The binder covers a surface made mostly of helices on TrbI, a protein of the type-F conjugative transfer system from Enterobacteriaceae. Greasy side chains form a patch there, and many positively charged residues, with a few negative ones, surround it. A binder therefore has two kinds of chemistry to satisfy: burying the greasy patch and answering the charge around it. The structures and effects described here all come from a prediction model, not from measurement, and may not reflect real binding.

Target sequence: MATFILVSQLVMTMAGWGYLKVTTPEIVVFDMKGTIDLFKEQSARQSLDEEKAQRLTRRFNTALTDSLGDWQSSHNAILLVKPAVISEQTDITQEIRADIARRMQEGQ

The binder is a nanobody, a single antibody domain that makes contact largely through three variable loops, CDR1 to CDR3. Its residues are numbered simply by their order in the chain.

Starting binder sequence: QVQLVESGGGLAQAGGSLRLSCAASGRTLSDYVIAWFRQPPGKEREFVAAGSWSEGYTYYADSVKGRFTISRDNAKNTVYLQMNSLKPEDTAVYYCAATLIDFPADEEDFDYWGQGTQVTVSS

Predicted starting complex, target first:
Amino acid sequence: MATFILVSQLVMTMAGWGYLKVTTPEIVVFDMKGTIDLFKEQSARQSLDEEKAQRLTRRFNTALTDSLGDWQSSHNAILLVKPAVISEQTDITQEIRADIARRMQEGQ
Amino acid sequence: QVQLVESGGGLAQAGGSLRLSCAASGRTLSDYVIAWFRQPPGKEREFVAAGSWSEGYTYYADSVKGRFTISRDNAKNTVYLQMNSLKPEDTAVYYCAATLIDFPADEEDFDYWGQGTQVTVSS
């Protein structure tokens, strides 16, 4: 009786520990404001016509959304924006900006 | 005004390597996105690789990812394209281009272009 109860408790504890380790998402940070500001500033530095500015804006919004969504899906991650984070975390800003630029260039 | 001059093109065998250079004059490249395009014989010009010097990211077309590497030398105001594992389909005129647009999408987004350098890869 006591031996069975103790073994059952160890098994359930180990199963619970394993479940938490497998299901715990990675926490990463992204500079959302800085990235959007980079895009906004290109219109201020360049004399873009209205059609070109609208085209780039639509492609940028799609590229940003898809890049962040794909990162979260493929990495089982929780994405935080920089102003919300006090401690050091893995920063994916450059990786996401490169992926946005690639998607913009490929017409995705 | 920015003036771009490509160099380093030539003949290579499949599996070989070449390094292209894009020297800029007139202004430093620190605020620019610098890209490499190529025009294969009888085909439209296509994107190869680019980098943002202000933000530090680089990106590549799928056809060259893992084989080509873009880099820079700020002191020489020069961008490099290291081409490894060359294939006959990499044969093209390679162009260097520059823009102040941080997220360019099309060739028309690039304001400054070099004259091009021929790369030929034999089988």
């Amino acid at each position: 009786m006591a031996t069975f109860i103790l073994v059952s408790q160890l098994v359930m504890t180990m199963a619970g520990w394993g479940y938490l380790k497998v299901t715990t998402p990675e926490i990463v940070v992204f500079d959302m404001k800085g990235t959007i500001d980079l895009f906004k500033e290109q219109s201020a530095r360049q004399s873009l016509d209205e059609e070109k500015a609208q085209r780039l804006t639509r492609r940028f919004n799609t590229a940003l959304t898809d890049s962040l969504g794909d990162w979260q899906s493929s990495h089982n991650a929780i994405l935080l924006v920089k102003p919300a984070v006090i401690s050091e975390q893995t920063d994916i800003t450059q990786e996401i900006r490169a992926d946005i630029a690639r998607r913009m260039q490929e017409g995705q | 005004q920015v003036q771009l001059v490509e160099s380093g093109g030539g003949l290579a065998q499949a599996g070989g390597s070449l390094r292209l250079s894009c020297a800029a004059s007139g202004r430093t490249l620190s605020d620019y996105v610098i890209a490499w395009f190529r025009q294969p014989p009888g085909k439209e010009r296509e994107f190869v690789a680019a980098g943002s010097w202000s933000e530090g990211y680089t990106y590549y077309a799928d056809s060259v990812k893992g084989r080509f590497t873009i880099s820079r030398d700020n002191a020489k105001n020069t961008v490099y394209l290291q081409m490894n594992s060359l294939k006959p389909e990499d044969t093209a005129v390679y162009y260097c281009a520059a823009t102040l647009i941080d997220f360019p999408a099309d060739e028309e987004d690039f304001d400054y272009w070099g004259q091009g350098t021929q790369v030929t890869v034999s089988s």

The target's greasy patch includes L38, F39, F60, I100, A101 and M104. Its positive residues include R45, K52, R55, R59, R97 and R102, while E41 and E106 are negative. In the starting model, F103 in the binder's CDR3 sat in the greasy patch, and D102, D106, E108 and D109 from the same loop formed salt bridges with the basic residues. From CDR2, E55 paired with the target's R97, and Y57 and Y59 lay against the helix running from R97 to Q105. Below, each mutant is compared with the parent sequence, meaning the best design up to that point.

The first mutant, F103→G/D109→K, altered two CDR3 positions, and it was predicted to impair binding. In the parent sequence, F103 packed against the target's L38, F39, F60, I100, A101 and M104, while D109 formed salt bridges with K52 and R55. The model could not place the mutant reliably, so its new contacts cannot be read. Glycine has no side chain to fill a greasy patch, and lysine brings positive charge towards positive charge. Either change could have done the harm, and the parent sequence was kept.

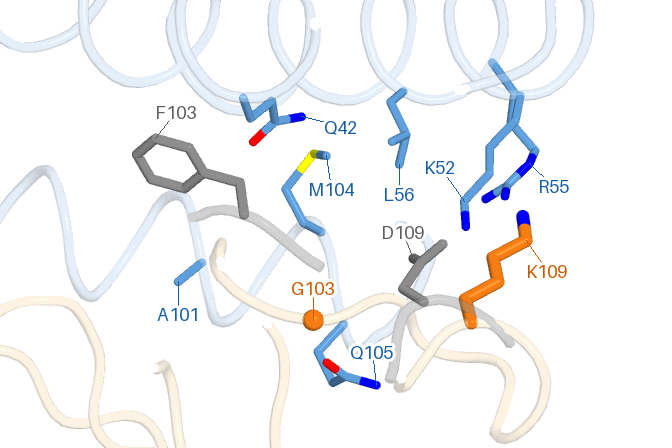
F103→G/D109→K laid onto the earlier pose, with old side chains in gray, new ones in orange and target residues, including K52, R55, A101 and M104, in blue. Dashes in these pictures mark polar contacts in a single prediction; the description keeps to bonds found in a majority of the models.

The next mutant combined E55→D in CDR2 with D102→R and A105→G in CDR3. Its predicted effect was neutral, and the parent sequence stayed in place. D55 kept its contact with the target's L38 and its backbone hydrogen bond to Q94 but lost the salt bridge with R97. R102 exchanged a salt bridge with R45 for one with E41, which left it near R45, a like charge. G105 no longer packed on M104, though its backbone now bonded to R59. Gains and losses may have roughly cancelled, but the three changes cannot be separated.

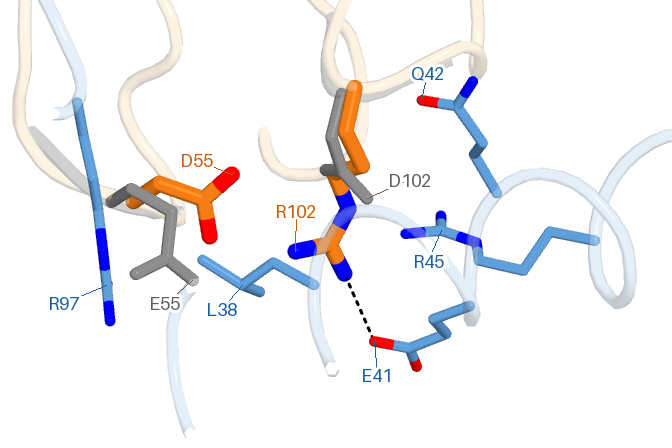
E55→D and D102→R beside the target's L38, E41, Q42, R45 and R97.

D109→S, a single change near the end of CDR3, was predicted to improve binding, and it became the new parent sequence. This is surprising on its face, because D109 had formed salt bridges with the target's K52 and R55, whereas S109 made only slight contact with Q46. Elsewhere, F103 gained packing on Q42 and R97 but lost M104, L100 now packed on R45, and D102 lost its salt bridge with R45. The contacts do not explain the gain. They do show that a salt bridge in a model is no guarantee of a favorable position.

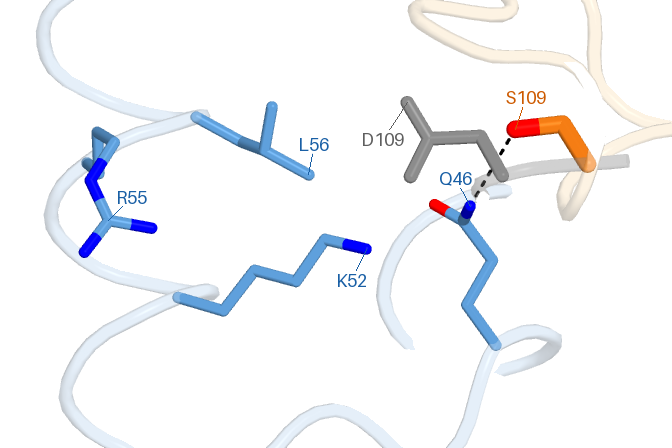
D109→S near the target's Q46, K52, R55 and L56.

D102→G came next, at the CDR3 residue just before F103. The predicted effect was negative, so the parent sequence was retained. D102 had packed on the target's L38 and made a backbone hydrogen bond to Q42. G102 kept that backbone bond, as a residue without a side chain can, but lost the packing. The backbone bond of the binder's E55 to Q94 also disappeared. A likely reason is the missing side chain, since the bond to Q42 alone did not preserve the predicted binding.

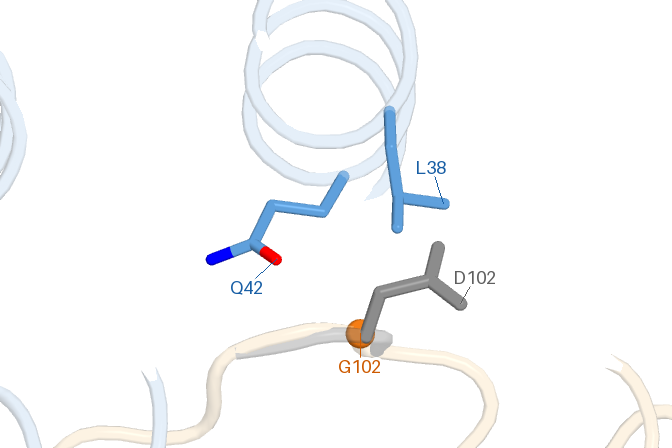
D102→G beside the target's L38 and Q42.

In L100→W, a large aromatic residue replaced leucine in CDR3. Predicted binding was essentially unchanged, and the parent sequence was not replaced. L100 had packed on the target's R45; W100 packed on Q42, R45 and Q46 and added a backbone hydrogen bond to Q42. The extra contact brought no predicted benefit. Perhaps a bulky greasy side chain gains little among such polar neighbors.

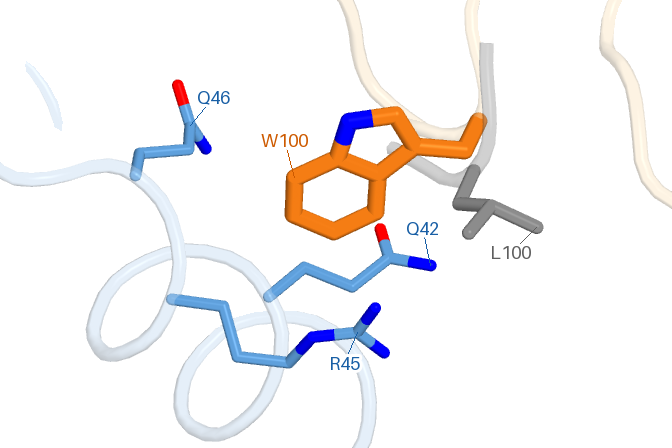
L100→W near the target's Q42, R45 and Q46.

Y57→E placed an acid in the middle of CDR2. It was predicted to impair binding severely, and the parent sequence carried on. Y57 had packed on the target's Q94, R97 and A98. With glutamate there, the model no longer gave a dependable position for the binder, so no replacement contacts can be described. A negative charge near R97 might look attractive, but it evidently did not make up for the tyrosine. The likeliest loss is the broad aromatic side chain that had covered this stretch of helix.

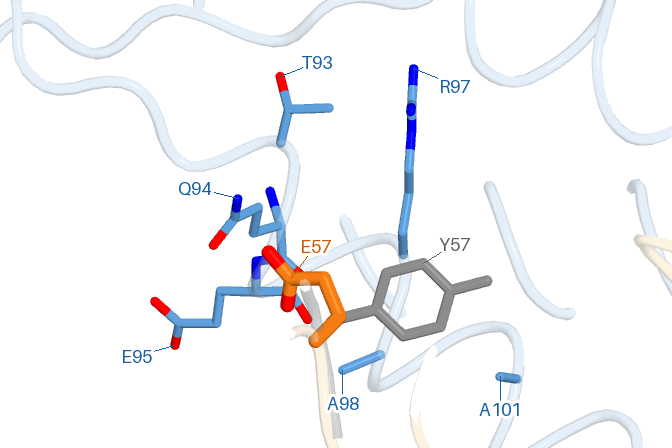
Y57→E laid onto the earlier pose, near the target's Q94, R97, A98 and A101.

Y57→H/Y59→F altered both CDR2 tyrosines at once. A large negative effect was predicted, and the mutant was set aside. In the parent sequence, Y57 packed on the target's Q94, R97 and A98, and Y59 on A101 and R102. Neither contact could be followed into the mutant, because its binding position was uncertain. Histidine is smaller than tyrosine, and phenylalanine lacks tyrosine's polar hydroxyl group. Either difference might matter, and this pair does not tell them apart.

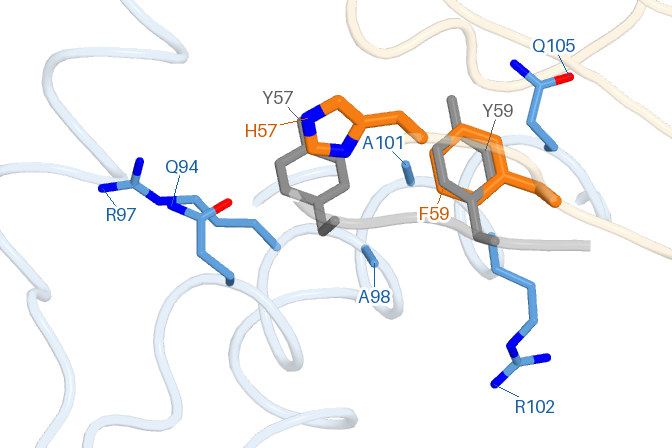
Y57→H and Y59→F near the target's Q94, R97, A98, A101 and R102.

E108→F replaced an acid late in CDR3 with a greasy ring. This change was predicted to impair binding, and the parent sequence remained the reference. E108 had formed a salt bridge with the target's K52, but F108 found no lasting contact on the target. The binder's D106 lost its own salt bridge with K52 as well. The probable reason is charge: phenylalanine cannot pair with a lysine as glutamate can.

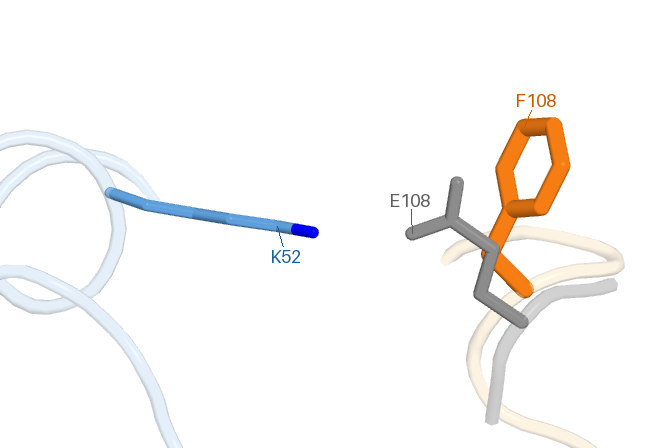
E108→F near the target's K52.

D102→S/E107→L returned to position 102 and added a change at a CDR3 residue that did not touch the target. The predicted effect was positive, and the pair was carried forward. S102 kept the backbone hydrogen bond to the target's Q42 but gave up the packing on L38. Residue 107 had no steady contact with the target either before or after. The contacts therefore do not account for the improvement, and neither change can claim it alone.

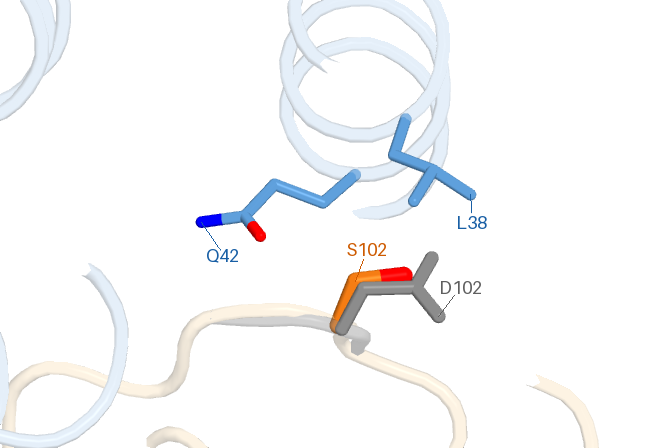
D102→S near the target's L38 and Q42.

L29→I/T58→V/L100→N touched all three loops: position 29 is in CDR1, 58 in CDR2 and 100 in CDR3. Together the changes were predicted to improve binding, and they became part of the parent sequence. Residue 29 made no steady contact in either form, and residue 58 only grazed the target's A98 in both. At position 100, leucine's packing on R45 gave way to a backbone hydrogen bond from N100 to the same arginine. Polar asparagine may suit this charged edge better than leucine, but the other two changes could have contributed.

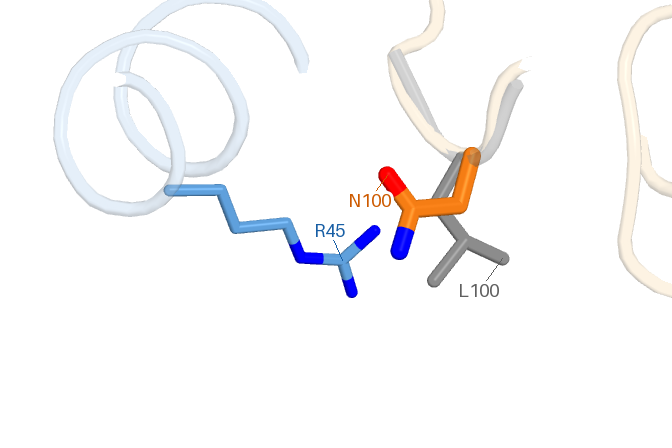
L100→N near the target's R45.

S102→Y/D111→A put a large aromatic side chain beside F103 and removed an acid farther along CDR3. The mutant was predicted to bind better and became the parent sequence. S102 had offered only its backbone bond to the target's Q42. Y102 kept that bond, packed on L38, E41 and R45, and formed side-chain hydrogen bonds with E41 and R45. Residue 111 touched nothing steadily in either form. Tyrosine plausibly helped because it is both aromatic and polar, matching a greasy residue with charged neighbors, though D111→A came with it.

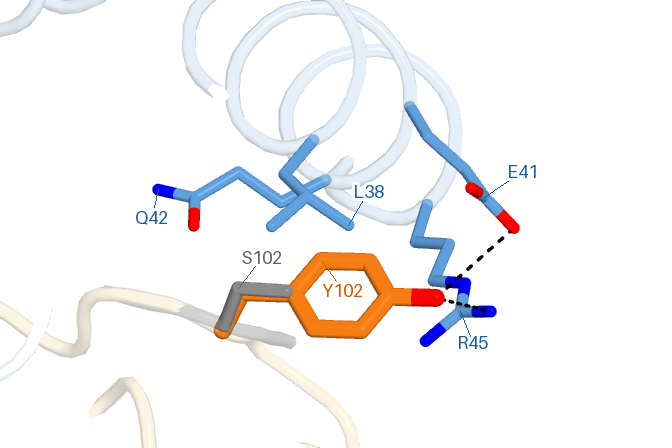
S102→Y near the target's L38, E41, Q42 and R45.

N100→D/Y102→S was predicted to impair binding, and the parent sequence was unaffected. D100 kept the backbone hydrogen bond to the target's R45 that N100 had made. S102 kept only the backbone bond to Q42, losing the packing on L38, E41 and R45 and the hydrogen bonds to E41 and R45. The binder's E55 also lost its packing on L38. The missing tyrosine contacts are the likelier cause, but the change at position 100 prevents a firm verdict.

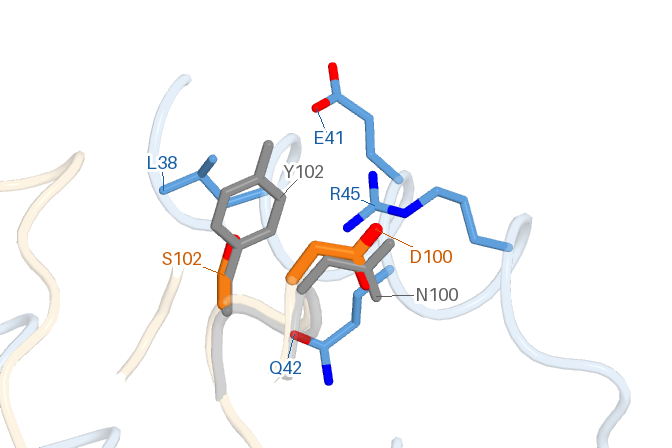
N100→D and Y102→S near the target's L38, E41, Q42 and R45.

P104→S/A105→P shifted a proline one place along CDR3, directly after F103. Its predicted effect was strongly negative, and the parent sequence was kept. P104 had lightly touched the target's A101, M104 and Q105, while A105 packed on M104. The mutant had no trustworthy binding position, so its contacts cannot be compared. Proline is more rigid than other residues, and moving it may have disturbed the loop, but the pair does not show which change was to blame.

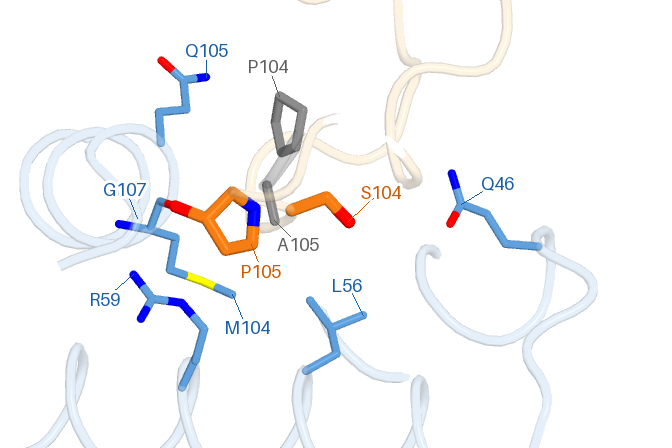
P104→S and A105→P near the target's L56, R59, M104 and Q105.

A105→I tested a larger greasy side chain on its own. It was predicted to impair binding by a wide margin, so alanine stayed in the parent sequence. A105 had packed on the target's M104. Although isoleucine is also greasy, the model lost a reliable position for the binder. Size is the probable problem: the space that holds alanine may not admit a bulkier side chain.

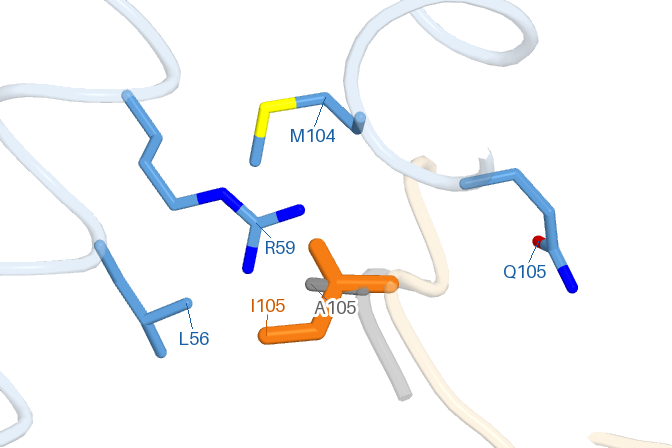
A105→I near the target's L56, R59, M104 and Q105.

F103→L exchanged the central aromatic ring for a smaller greasy side chain. Predicted binding fell sharply, and the parent sequence held its place. F103 had packed on the target's L38, F39, Q42, F60, R97, I100 and A101. L103 still packed on F39, F60, I100 and A101 and kept the backbone bond to Q42, but lost L38, Q42 and R97. New backbone bonds from P104 to Q105 and from A105 to R59 did not rescue it. Leucine is probably too small, and lacks the flat ring, to cover the whole patch.

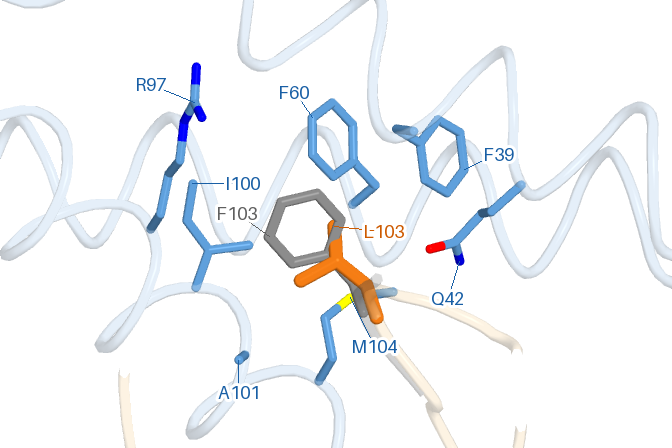
F103→L near the target's F39, Q42, F60, R97, I100, A101 and M104.

V58→F/F103→V enlarged a CDR2 residue while shrinking the central CDR3 one. The predicted effect was again heavily negative, and neither change was adopted. V58 had only brushed the target's A98, whereas F103 covered the greasy patch. The model did not settle on a dependable position for the mutant. Valine is smaller still than leucine, so loss of the ring at 103 is a reasonable suspect, but the bulk added at 58 may also have hurt.

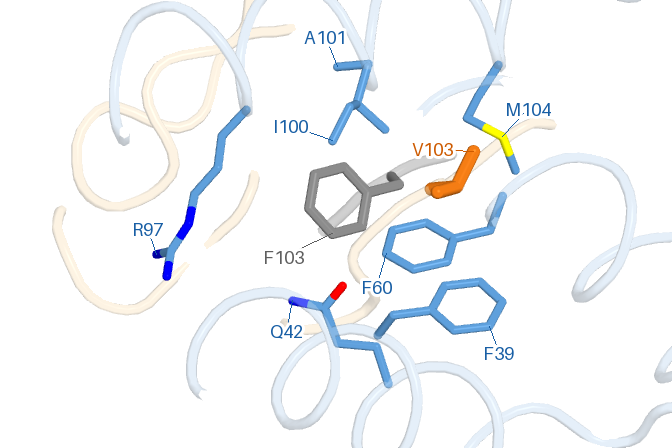
F103→V near the target's F39, Q42, F60, R97, I100, A101 and M104.

G56→D/Y57→L/V58→I changed three neighboring CDR2 residues. It was predicted to weaken binding greatly, and the parent sequence was retained. L57 still packed on the target's R97 and A98 and also reached Q94, while residues 56 and 58 kept their slight contacts with Q94 and A98. Farther away, F37 lost its packing on Q105, E55 lost L38, and Y102 lost its hydrogen bond to E41. Leucine lacks tyrosine's aromatic ring, which may matter, but the combined changes leave the cause open.

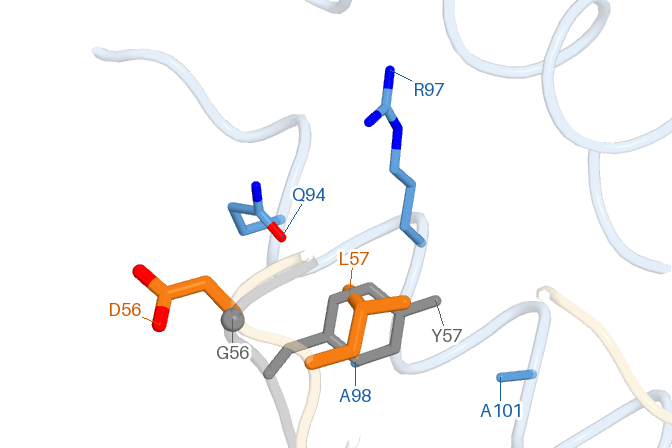
G56→D and Y57→L near the target's Q94, R97, A98 and A101.

N100→L/P104→S restored leucine at position 100 and replaced the proline after F103. It was predicted to impair binding severely, and the parent sequence stood. N100 had made a backbone hydrogen bond to the target's R45, and P104 had lightly touched A101, M104 and Q105. No reliable position emerged for the mutant. Leucine cannot offer asparagine's polar side chain, but the blame cannot be divided between the two positions.

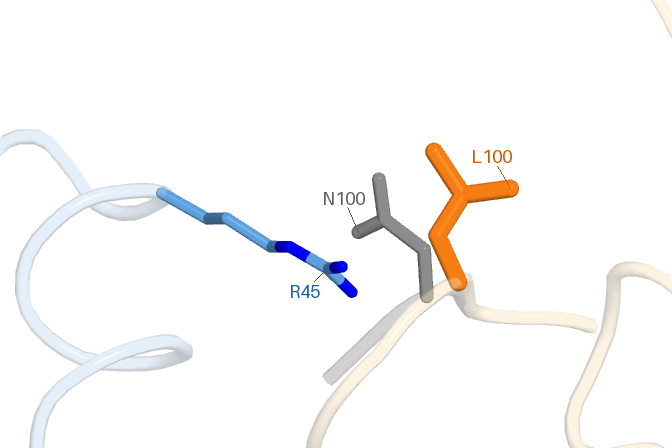
N100→L laid onto the earlier pose, near the target's R45.

The best design overall was therefore the S102→Y/D111→A mutant, which also carried the earlier accepted changes D109→S, E107→L, L29→I, T58→V and L100→N. Its predicted improvement over the starting binder was large.

Final binder sequence: QVQLVESGGGLAQAGGSLRLSCAASGRTISDYVIAWFRQPPGKEREFVAAGSWSEGYVYYADSVKGRFTISRDNAKNTVYLQMNSLKPEDTAVYYCAATNIYFPADLESFAYWGQGTQVTVSS

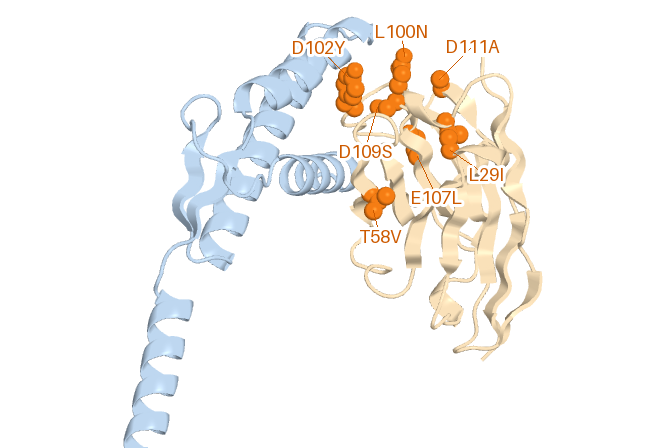
The whole final complex, with the target in pale blue, the binder in pale orange and the side chains that differ from the start shown as orange spheres.

For this target, the predictions favor a large aromatic residue at binder position 103 to fill the greasy patch around F39, F60, I100 and A101; leucine alone was much worse. They favor tyrosine at 57 against R97 and A98, where glutamate alone was very harmful. Position 105 should stay small, since isoleucine was poorly tolerated. At 102, tyrosine looks best for meeting L38, E41 and R45 together, although it was introduced alongside another change, and glycine is best avoided.

Other lessons are less certain. Asparagine at 100 and proline at 104 belong to the best design, but their value was never isolated. An acid at 108 was favored over phenylalanine near K52, yet serine was favored over aspartate at 109, so negative charge should be placed selectively, not added everywhere. E55 paired with R97 in the final model, but its replacement was tried only in company. The binder's D62 still sat near the target's E106, a like charge that no mutant tested.